Student: What is the target, and where does the binder sit?

Tutor: It is a DUF2291 domain-containing protein from Neisseriaceae, possibly just one domain of it. The site is mostly helical, with a hydrophobic patch bordered by polar and charged side chains. The structures here are computed, and every effect on binding is a prediction, not a measurement.

Student: Here is the target: MRKLLCGVLIALGLAACGKQEQQAPAVSEPASEAQVQSSYCPPPLGMTAETLLENIDAGLKSTGASARVINKEIVQNECGHDVMMVTDFGGVIIKIDDNQNVLSLAAGYEMTGNTVKDVAHALPAIQVMTSPYGRAKLGELAIGQDLLKALPEVLNAAARQQGEATQDIIRDGYKYSITVENRNVAFVVRKAE

And here is the starting design, a 63-residue minibinder: MPAERYDTAHEWFEAFLEYFGSGEGIDVEEVRREIDEAAERFRDDPSGPLIIAMARFLLKQAA

Computed backbone of the complex, before any changes:
Amino acid sequence: MRKLLCGVLIALGLAACGKQEQQAPAVSEPASEAQVQSSYCPPPLGMTAETLLENIDAGLKSTGASARVINKEIVQNECGHDVMMVTDFGGVIIKIDDNQNVLSLAAGYEMTGNTVKDVAHALPAIQVMTSPYGRAKLGELAIGQDLLKALPEVLNAAARQQGEATQDIIRDGYKYSITVENRNVAFVVRKAE
Amino acid sequence: MPAERYDTAHEWFEAFLEYFGSGEGIDVEEVRREIDEAAERFRDDPSGPLIIAMARFLLKQAA
């Protein structure tokens, strides 16, 4: 479980795994670097953390018990804070600014090599990724269909490219990225540029 | 979504998703038979096993 979350976090480009248990923020220097790096924070997606979390919770409940939240951590950073959730299927990360605006949402899982189990992890992850649109079944939303169709394509591409591939989808002012790195599958949504 | 109408699992899956997104009532037993036929037809398609597993999951949620 902890290694699975760390694998997902690394694939999502986050350094918040337990490999360095007390990754002390650089206490003496972060303030000046935080101001410089605030120009690199993602722009707001257009919803509050409360709304997004409510939509995520509703969506996960609709997929059944295999999508329960097992653990939640809050990690402070230069853009605000990240909410990091471990679920039955994998990990969910929400980046949130100091005004409670969502900056990005990520969900991911580790493939087991068993297709039925892997789909049972992938579909709740995709359901989480549709949460910016509200509370609809993933097959009823155009973005849900886009992600469902893209997953086989990106997995095939990764198999041909030594285990790594990325596919981007732009819809409704959002940019969705699907990344495969070895056995890790990650979905990320940010505001489109 | 008769499997014989489609050359690839991806094309079949697109039709399947259009059916699921239509908002119409779903005949679970008929769709299950169609998925079984697609599983056989596309078993050698590189994406076949994954696409069929996703279709079964979606049908199970709808039922």
């Amino acid at each position: 479980m902890r290694k699975l979350l760390c694998g997902v976090l690394i694939a999502l480009g986050l350094a918040a795994c337990g490999k360095q248990e007390q990754q002390a923020p650089a206490v003496s220097e972060p303030a000046s670097e935080a101001q410089v790096q605030s120009s690199y924070c993602p722009p707001p997606l257009g919803m509050t953390a409360e709304t997004l979390l409510e939509n995520i919770d509703a969506g996960l409940k609709s997929t059944g018990a295999s999508a329960r939240v097992i653990n939640k951590e809050i990690v402070q950073n230069e853009c605000g804070h990240d909410v990091m959730m471990v679920t039955d299927f994998g990990g969910v990360i929400i980046k949130i600014d100091d005004n409670q605006n969502v900056l990005s949402l990520a969900a991911g899982y580790e493939m087991t090599g068993n297709t039925v189990k892997d789909v049972a992890h992938a579909l709740p992850a995709i359901q989480v990724m549709t949460s910016p649109y509200g509370r609809a079944k993933l097959g009823e939303l155009a973005i849900g269909q886009d992600l469902l169709k893209a997953l086989p394509e990106v997995l095939n591409a990764a198999a041909r490219q030594q285990g790594e591939a990325t596919q981007d989808i732009i819809r409704d002012g959002y940019k969705y990225s699907i990344t495969v790195e070895n056995r890790n599958v990650a979905f990320v949504v940010r505001k489109a540029e | 979504m008769p499997a014989e109408r489609y050359d690839t699992a991806h094309e079949w899956f697109e039709a399947f998703l259009e059916y699921f997104g239509s908002g119409e009532g779903i005949d679970v037993e008929e769709v299950r038979r169609e998925i079984d036929e697609a599983a056989e037809r596309f078993r050698d398609d590189p994406s076949g096993p994954l696409i069929i597993a996703m279709a079964r999951f979606l049908l199970k949620q709808a039922a």

How do they meet?

Tutor: Binder helix 1 lies against target Q145, L148, K149 and E153, while helix 3 covers target V119, A120, L123 and P152. All edits are in the binder, and each candidate is made from the running best and compared with it.

Student: Take F to M at position 57, in helix 3. The phenylalanine rests on target V119, A120 and L123.

Tutor: This is expected to enhance affinity, and it becomes the running best. Methionine keeps the same partners, although binder M54 loses touch with target L123. A flexible hydrophobic chain may fit this surface more easily than a rigid ring.

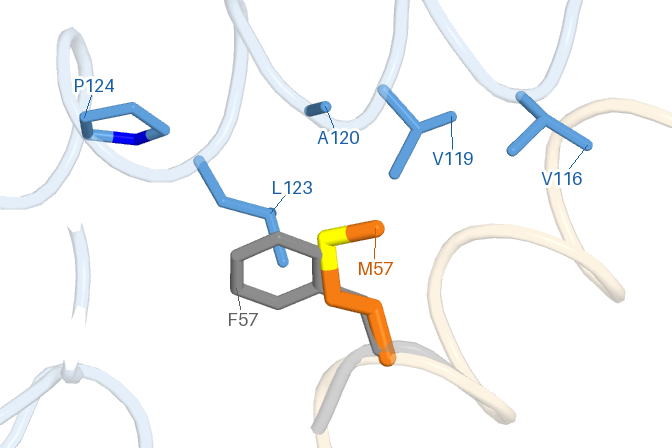
F to M at position 57, with the old side chain gray, the new one orange, and target V116, V119, A120, L123 and P124 blue. Here and below, any dashes link polar atoms that lie close in one sampled model; a bond that most other predictions lack is treated as absent in the text.

Student: What about E to D at position 14, in helix 1, where glutamate lies against target K149?

Tutor: The candidate ranks higher, so D14 is carried forward. Aspartate keeps the contact and adds a salt bridge to K149, perhaps because the shorter chain places its charge better.

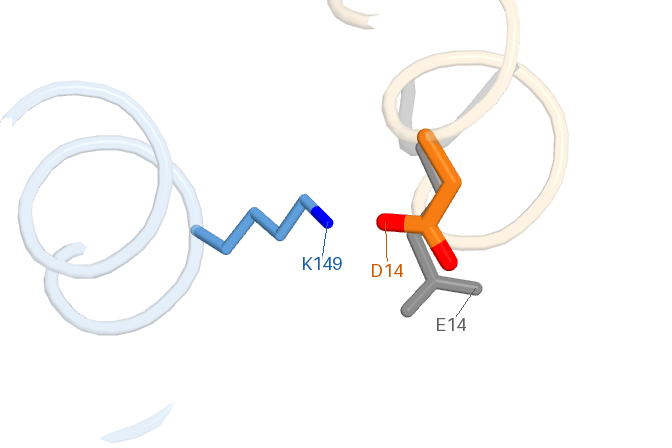
E to D at position 14, beside target K149.

Student: Now S to A at position 47, P to V at 49, L to A at 50 and L to Q at 58. Binder S47 hydrogen-bonds to target N156, P49 grazes T115, L50 rests on P152, and L58 on L123.

Tutor: Together they are expected to hurt badly, and are dropped. The binder has no reliable placement. Losing a hydrogen-bonding group and two leucines could explain it, but no one edit can be blamed.

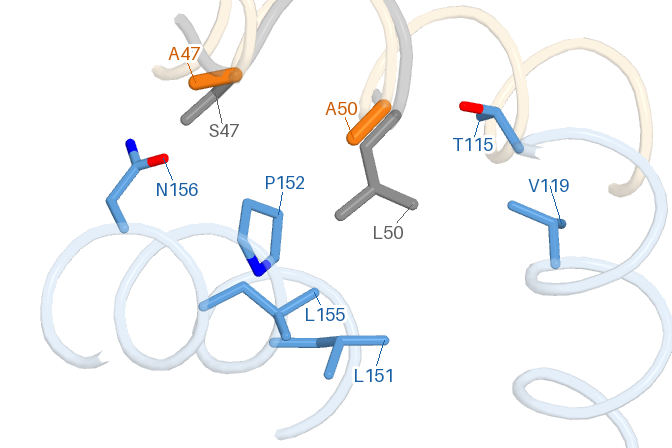
L to A at position 50 and S to A at 47, overlaid on the earlier pose near target T115, V119, P152 and N156.

Student: Consider L to Y at position 17, F to M at 20, G to R at 21 and M to K at 57. Binder L17 touches target Q145, L148 and K149, with a backbone hydrogen bond to Q145. F20 and G21 brush target G139, G21 also Q145, and M57 covers V119, A120 and L123.

Tutor: This set ranks far lower and is discarded. The prediction cannot settle on a pose. Possibly lysine's charge is unwelcome on the hydrophobic patch, or tyrosine and arginine crowd helix 1's contact.

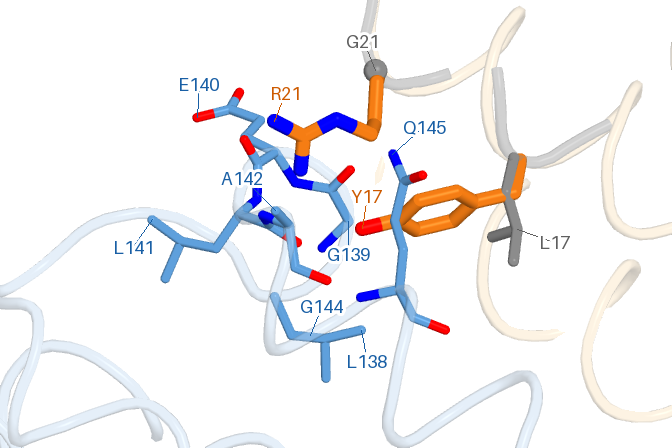
L to Y at position 17 and G to R at 21, overlaid on the earlier pose near target L138, G139 and Q145.

Student: And L to E at position 17, I to V at 51, A to V at 53 and M to F at 57? Binder L17 and M57 have the contacts just described, I51 meets target P152, and A53 meets V119.

Tutor: Affinity is expected to fall sharply, so none is kept. How the binder would dock is uncertain. The set undoes the helpful edit at 57 and puts a charge where leucine met target L148, and either may contribute.

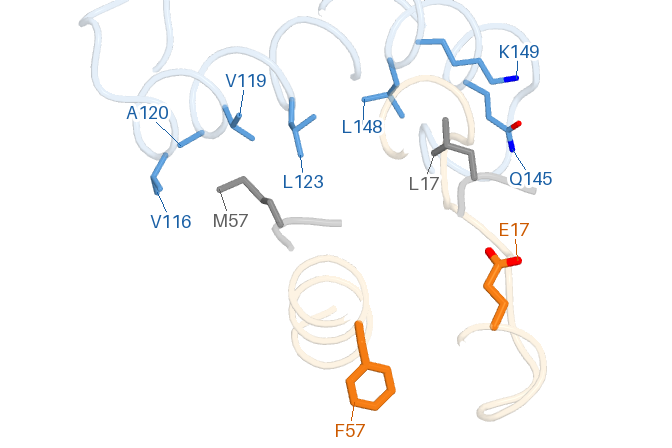
M to F at position 57 and L to E at 17, overlaid on the earlier pose near target V119, L123, Q145 and L148.

Student: What of Q to M at position 61, near the end of helix 3? Glutamine touches target T63.

Tutor: It is expected to reduce affinity, and Q61 stays. Methionine keeps T63 and reaches target L138, while binder M54 gains target L148. These added contacts do not explain the loss.

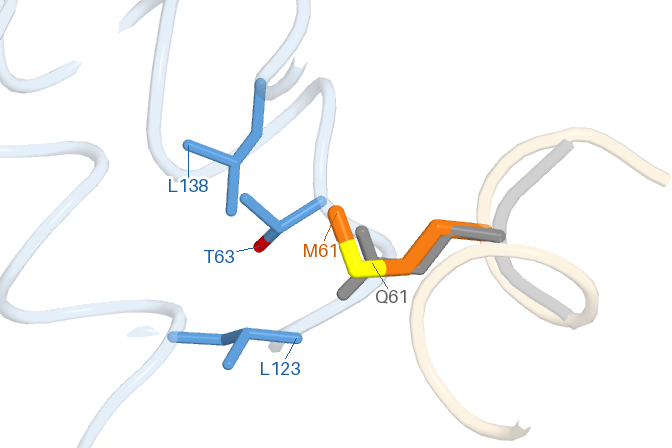
Q to M at position 61, with target T63, L123 and L138.

Student: Then E to S at position 18, in helix 1, where glutamate has no lasting contact with the target?

Tutor: It ranks about level, leaving the running best unchanged. Serine only skims target Q145, so this position probably contributes little.

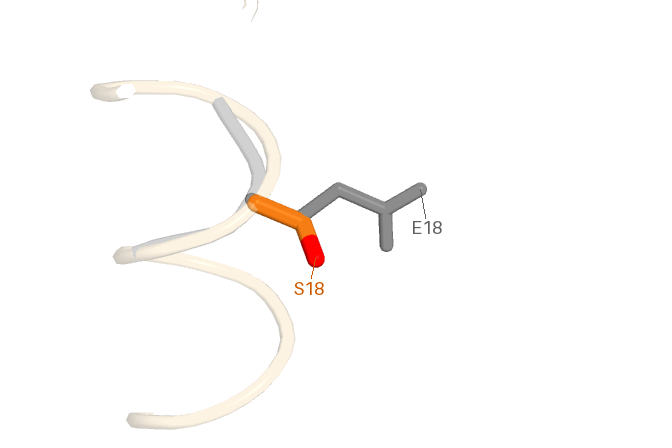
E to S at position 18, with no target residue near enough to be drawn.

Student: Suppose we combine P to E at position 49, A to V at 53 and Q to M at 61. The old residues graze target T115, meet V119 and touch T63, respectively.

Tutor: The trio is expected to hurt greatly and is set aside. No trustworthy pose emerges. M61 ranks lower alone, but there are no contacts to explain a drop this large.

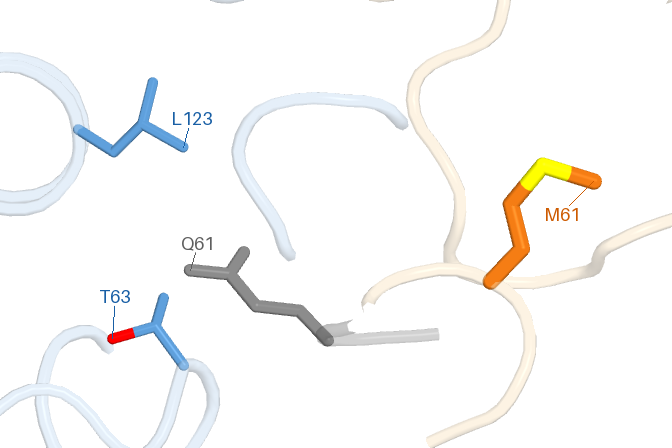
Q to M at position 61, overlaid on the earlier pose beside target T63 and L123.

Student: How about H to Q at position 10, P to E at 49 and Q to M at 61? Binder H10 lies against target P152 and E153, P49 grazes T115, and Q61 touches T63.

Tutor: These are expected to enhance affinity, and all three enter the running best. Binder Q10 hydrogen-bonds to the backbone of target K149 and still touches E153. E49 sits against target T115 and hydrogen-bonds to it, and M61 meets T63 and L138. Binder M54 and L58 gain target L148, while D14 loses its salt bridge. The new hydrogen bonds may outweigh that loss. E49 and M61 also appear in the previous candidate, so their value seems to depend on the accompanying edits.

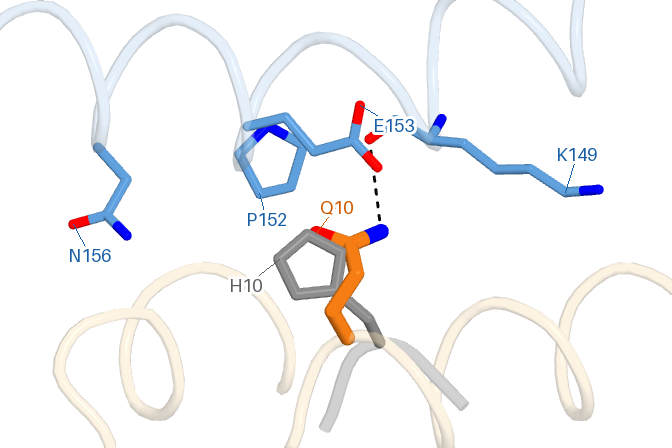
H to Q at position 10, with target K149, P152, E153 and N156.

Student: What happens with I to W at position 51, where isoleucine rests on target P152?

Tutor: It ranks much lower, and I51 remains. The model finds no dependable binding arrangement. Tryptophan is hydrophobic too, but probably too bulky for this spot.

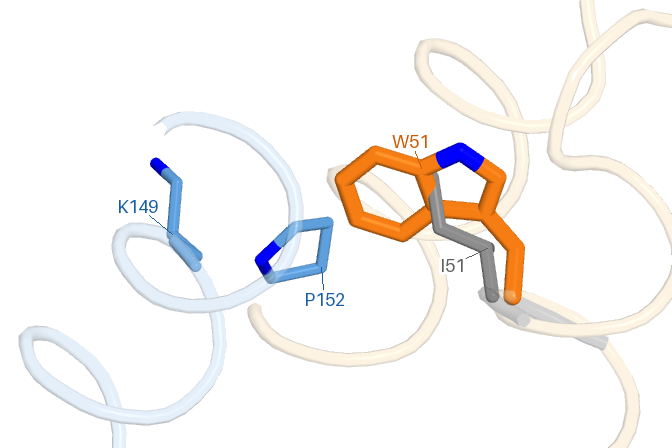
I to W at position 51, near target K149 and P152.

Student: Take E to S at position 18, F to I at 20, G to P at 25 and A to V at 53. Binder E18 now skims target Q145, F20 brushes G139, G25 sits in a loop without steady contact, and A53 meets V119.

Tutor: The combination is expected to help and becomes the running best. Binder V53 reaches target T115, V116 and V119, and M57 gains V116. S18 still skims Q145, while I20 and P25 make no persistent contact. Valine may fill space that alanine leaves, and proline may stiffen the loop. Neither is isolated, and V53 also occurs in two candidates that rank far lower.

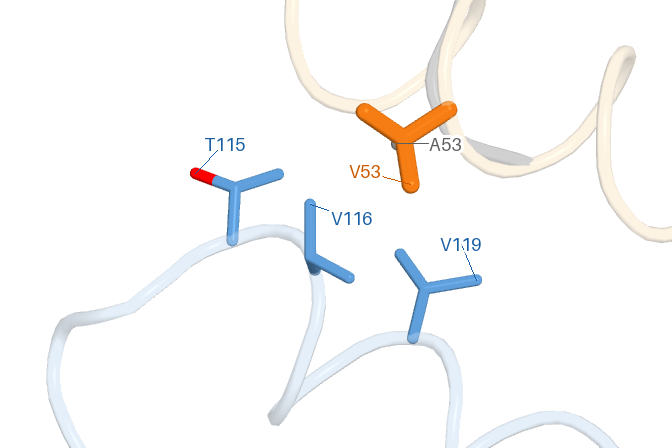
A to V at position 53, with target T115, V116 and V119.

Student: And M to E at position 61, where methionine touches target T63 and L138?

Tutor: Little change in affinity is expected, so M61 stays. Glutamate loses those contacts and only brushes target L123 and K137. That suggests methionine's contacts count for little, consistent with its failure to help alone.

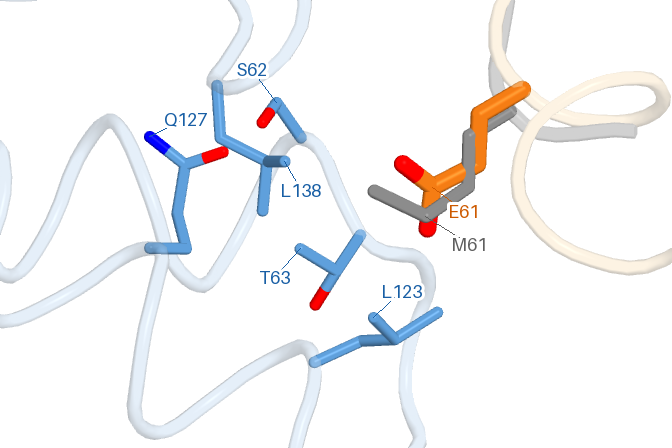
M to E at position 61, with target S62, T63, L123, Q127 and L138.

Student: Consider Q to P at position 10, L to I at 17 and L to E at 58. Binder Q10 bonds to target K149's backbone and touches E153. L17 retains its hydrogen bond and contacts, and L58 lies against target L123, L138 and L148.

Tutor: A large loss of affinity is expected, and the edits are dropped. Binder P10 loses contact, I17 keeps its neighbours but not the hydrogen bond, and E58 only grazes the leucines and target G139. Binder F13 also leaves target L148. New contacts from binder M54 and M61, including a backbone hydrogen bond between M61 and target K137, do not make up for this. Proline may disturb helix 1, and a charge probably suits the leucines poorly.

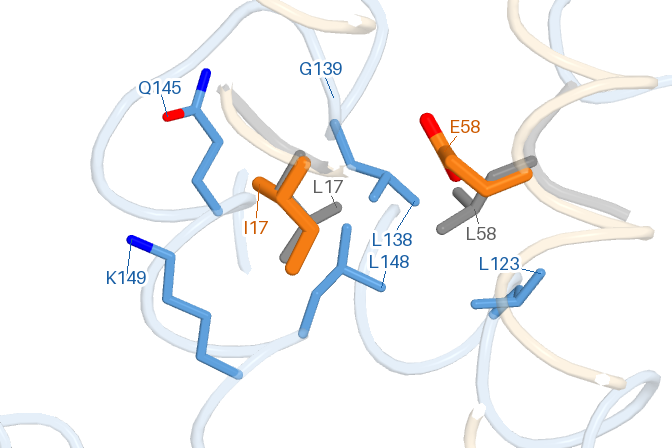
L to I at position 17 and L to E at 58, with target L123, L138, Q145, L148 and K149.

Student: What about L to H at position 58 alone, against those same target leucines?

Tutor: It ranks far lower, so L58 is kept. Histidine retains only target L148, even though binder M54 gains target L151 and M61 gains L123. This cluster appears to need a nonpolar partner, which fits the candidates with glutamine and glutamate here.

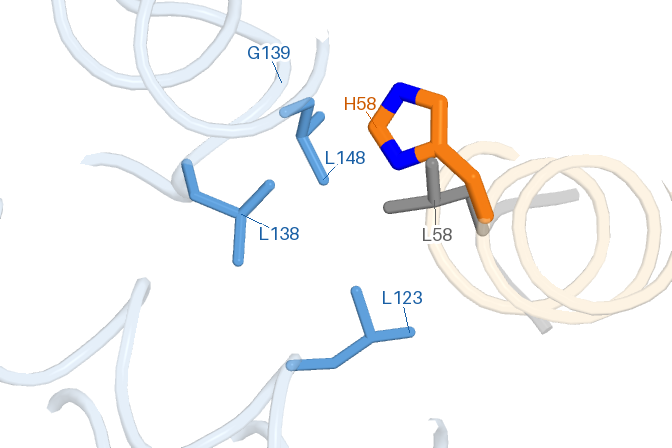
L to H at position 58, with target L123, L138, G139 and L148.

Student: And L to A at position 17? Leucine touches target Q145, L148 and K149 and has the backbone hydrogen bond to Q145.

Tutor: This is expected to hurt severely and is not kept. Alanine touches only K149, and the hydrogen bond goes. Binder L50 gains target T115, while M61 loses L138. Alanine is probably too small to seat helix 1, and every candidate replacing L17 ranks far lower.

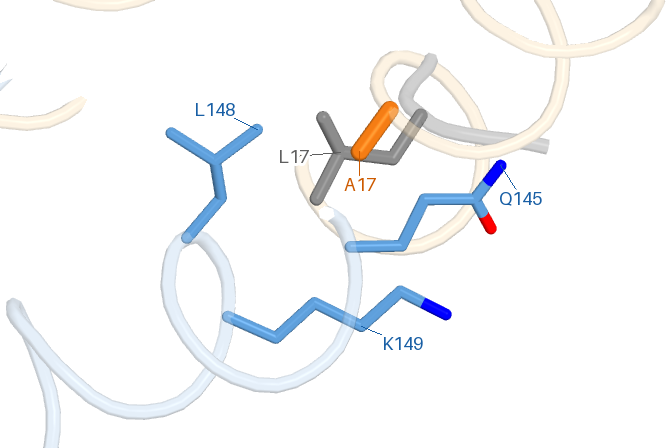
L to A at position 17, with target Q145, L148 and K149.

Student: Which design is best overall?

Tutor: The one carrying Q10, D14, S18, I20, P25, E49, V53, M57 and M61. It ranks far higher than the start, and its predicted interface is confident.

Its sequence is: MPAERYDTAQEWFDAFLSYIGSGEPIDVEEVRREIDEAAERFRDDPSGELIIVMARMLLKMAA

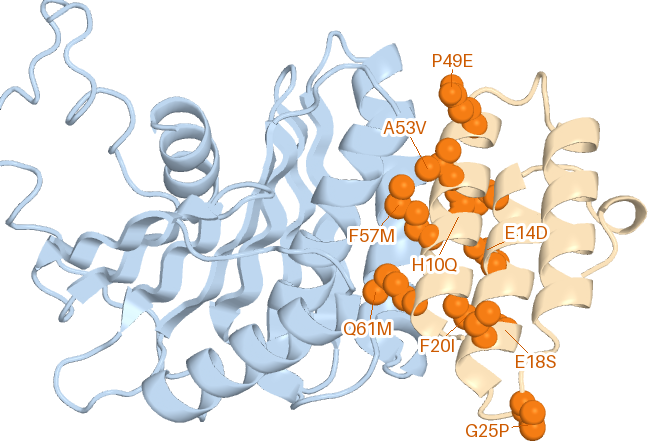
The whole final complex, with the target pale blue, the binder pale orange, and side chains that differ from the start as orange spheres.

Student: So what does this target want from a binder?

Tutor: The predictions favor a hydrophobic core of well-fitted side chains. Binder L17 and L58 meet target L148, with L58 also covering L123 and L138. I51 suits target P152, and methionine outranks phenylalanine at 57, over V119, A120 and L123. Binder F13, L50 and M54 complete the core but are never edited alone.

At the rim, they favor aspartate at 14, near target K149. Binder Q10 and E49, which hydrogen-bond to the target, and V53 are favored only within particular combinations, while 18 and 61 seem more permissive. They argue against shrinking L17, putting a bulky ring at 51, or placing polar or charged side chains at 58.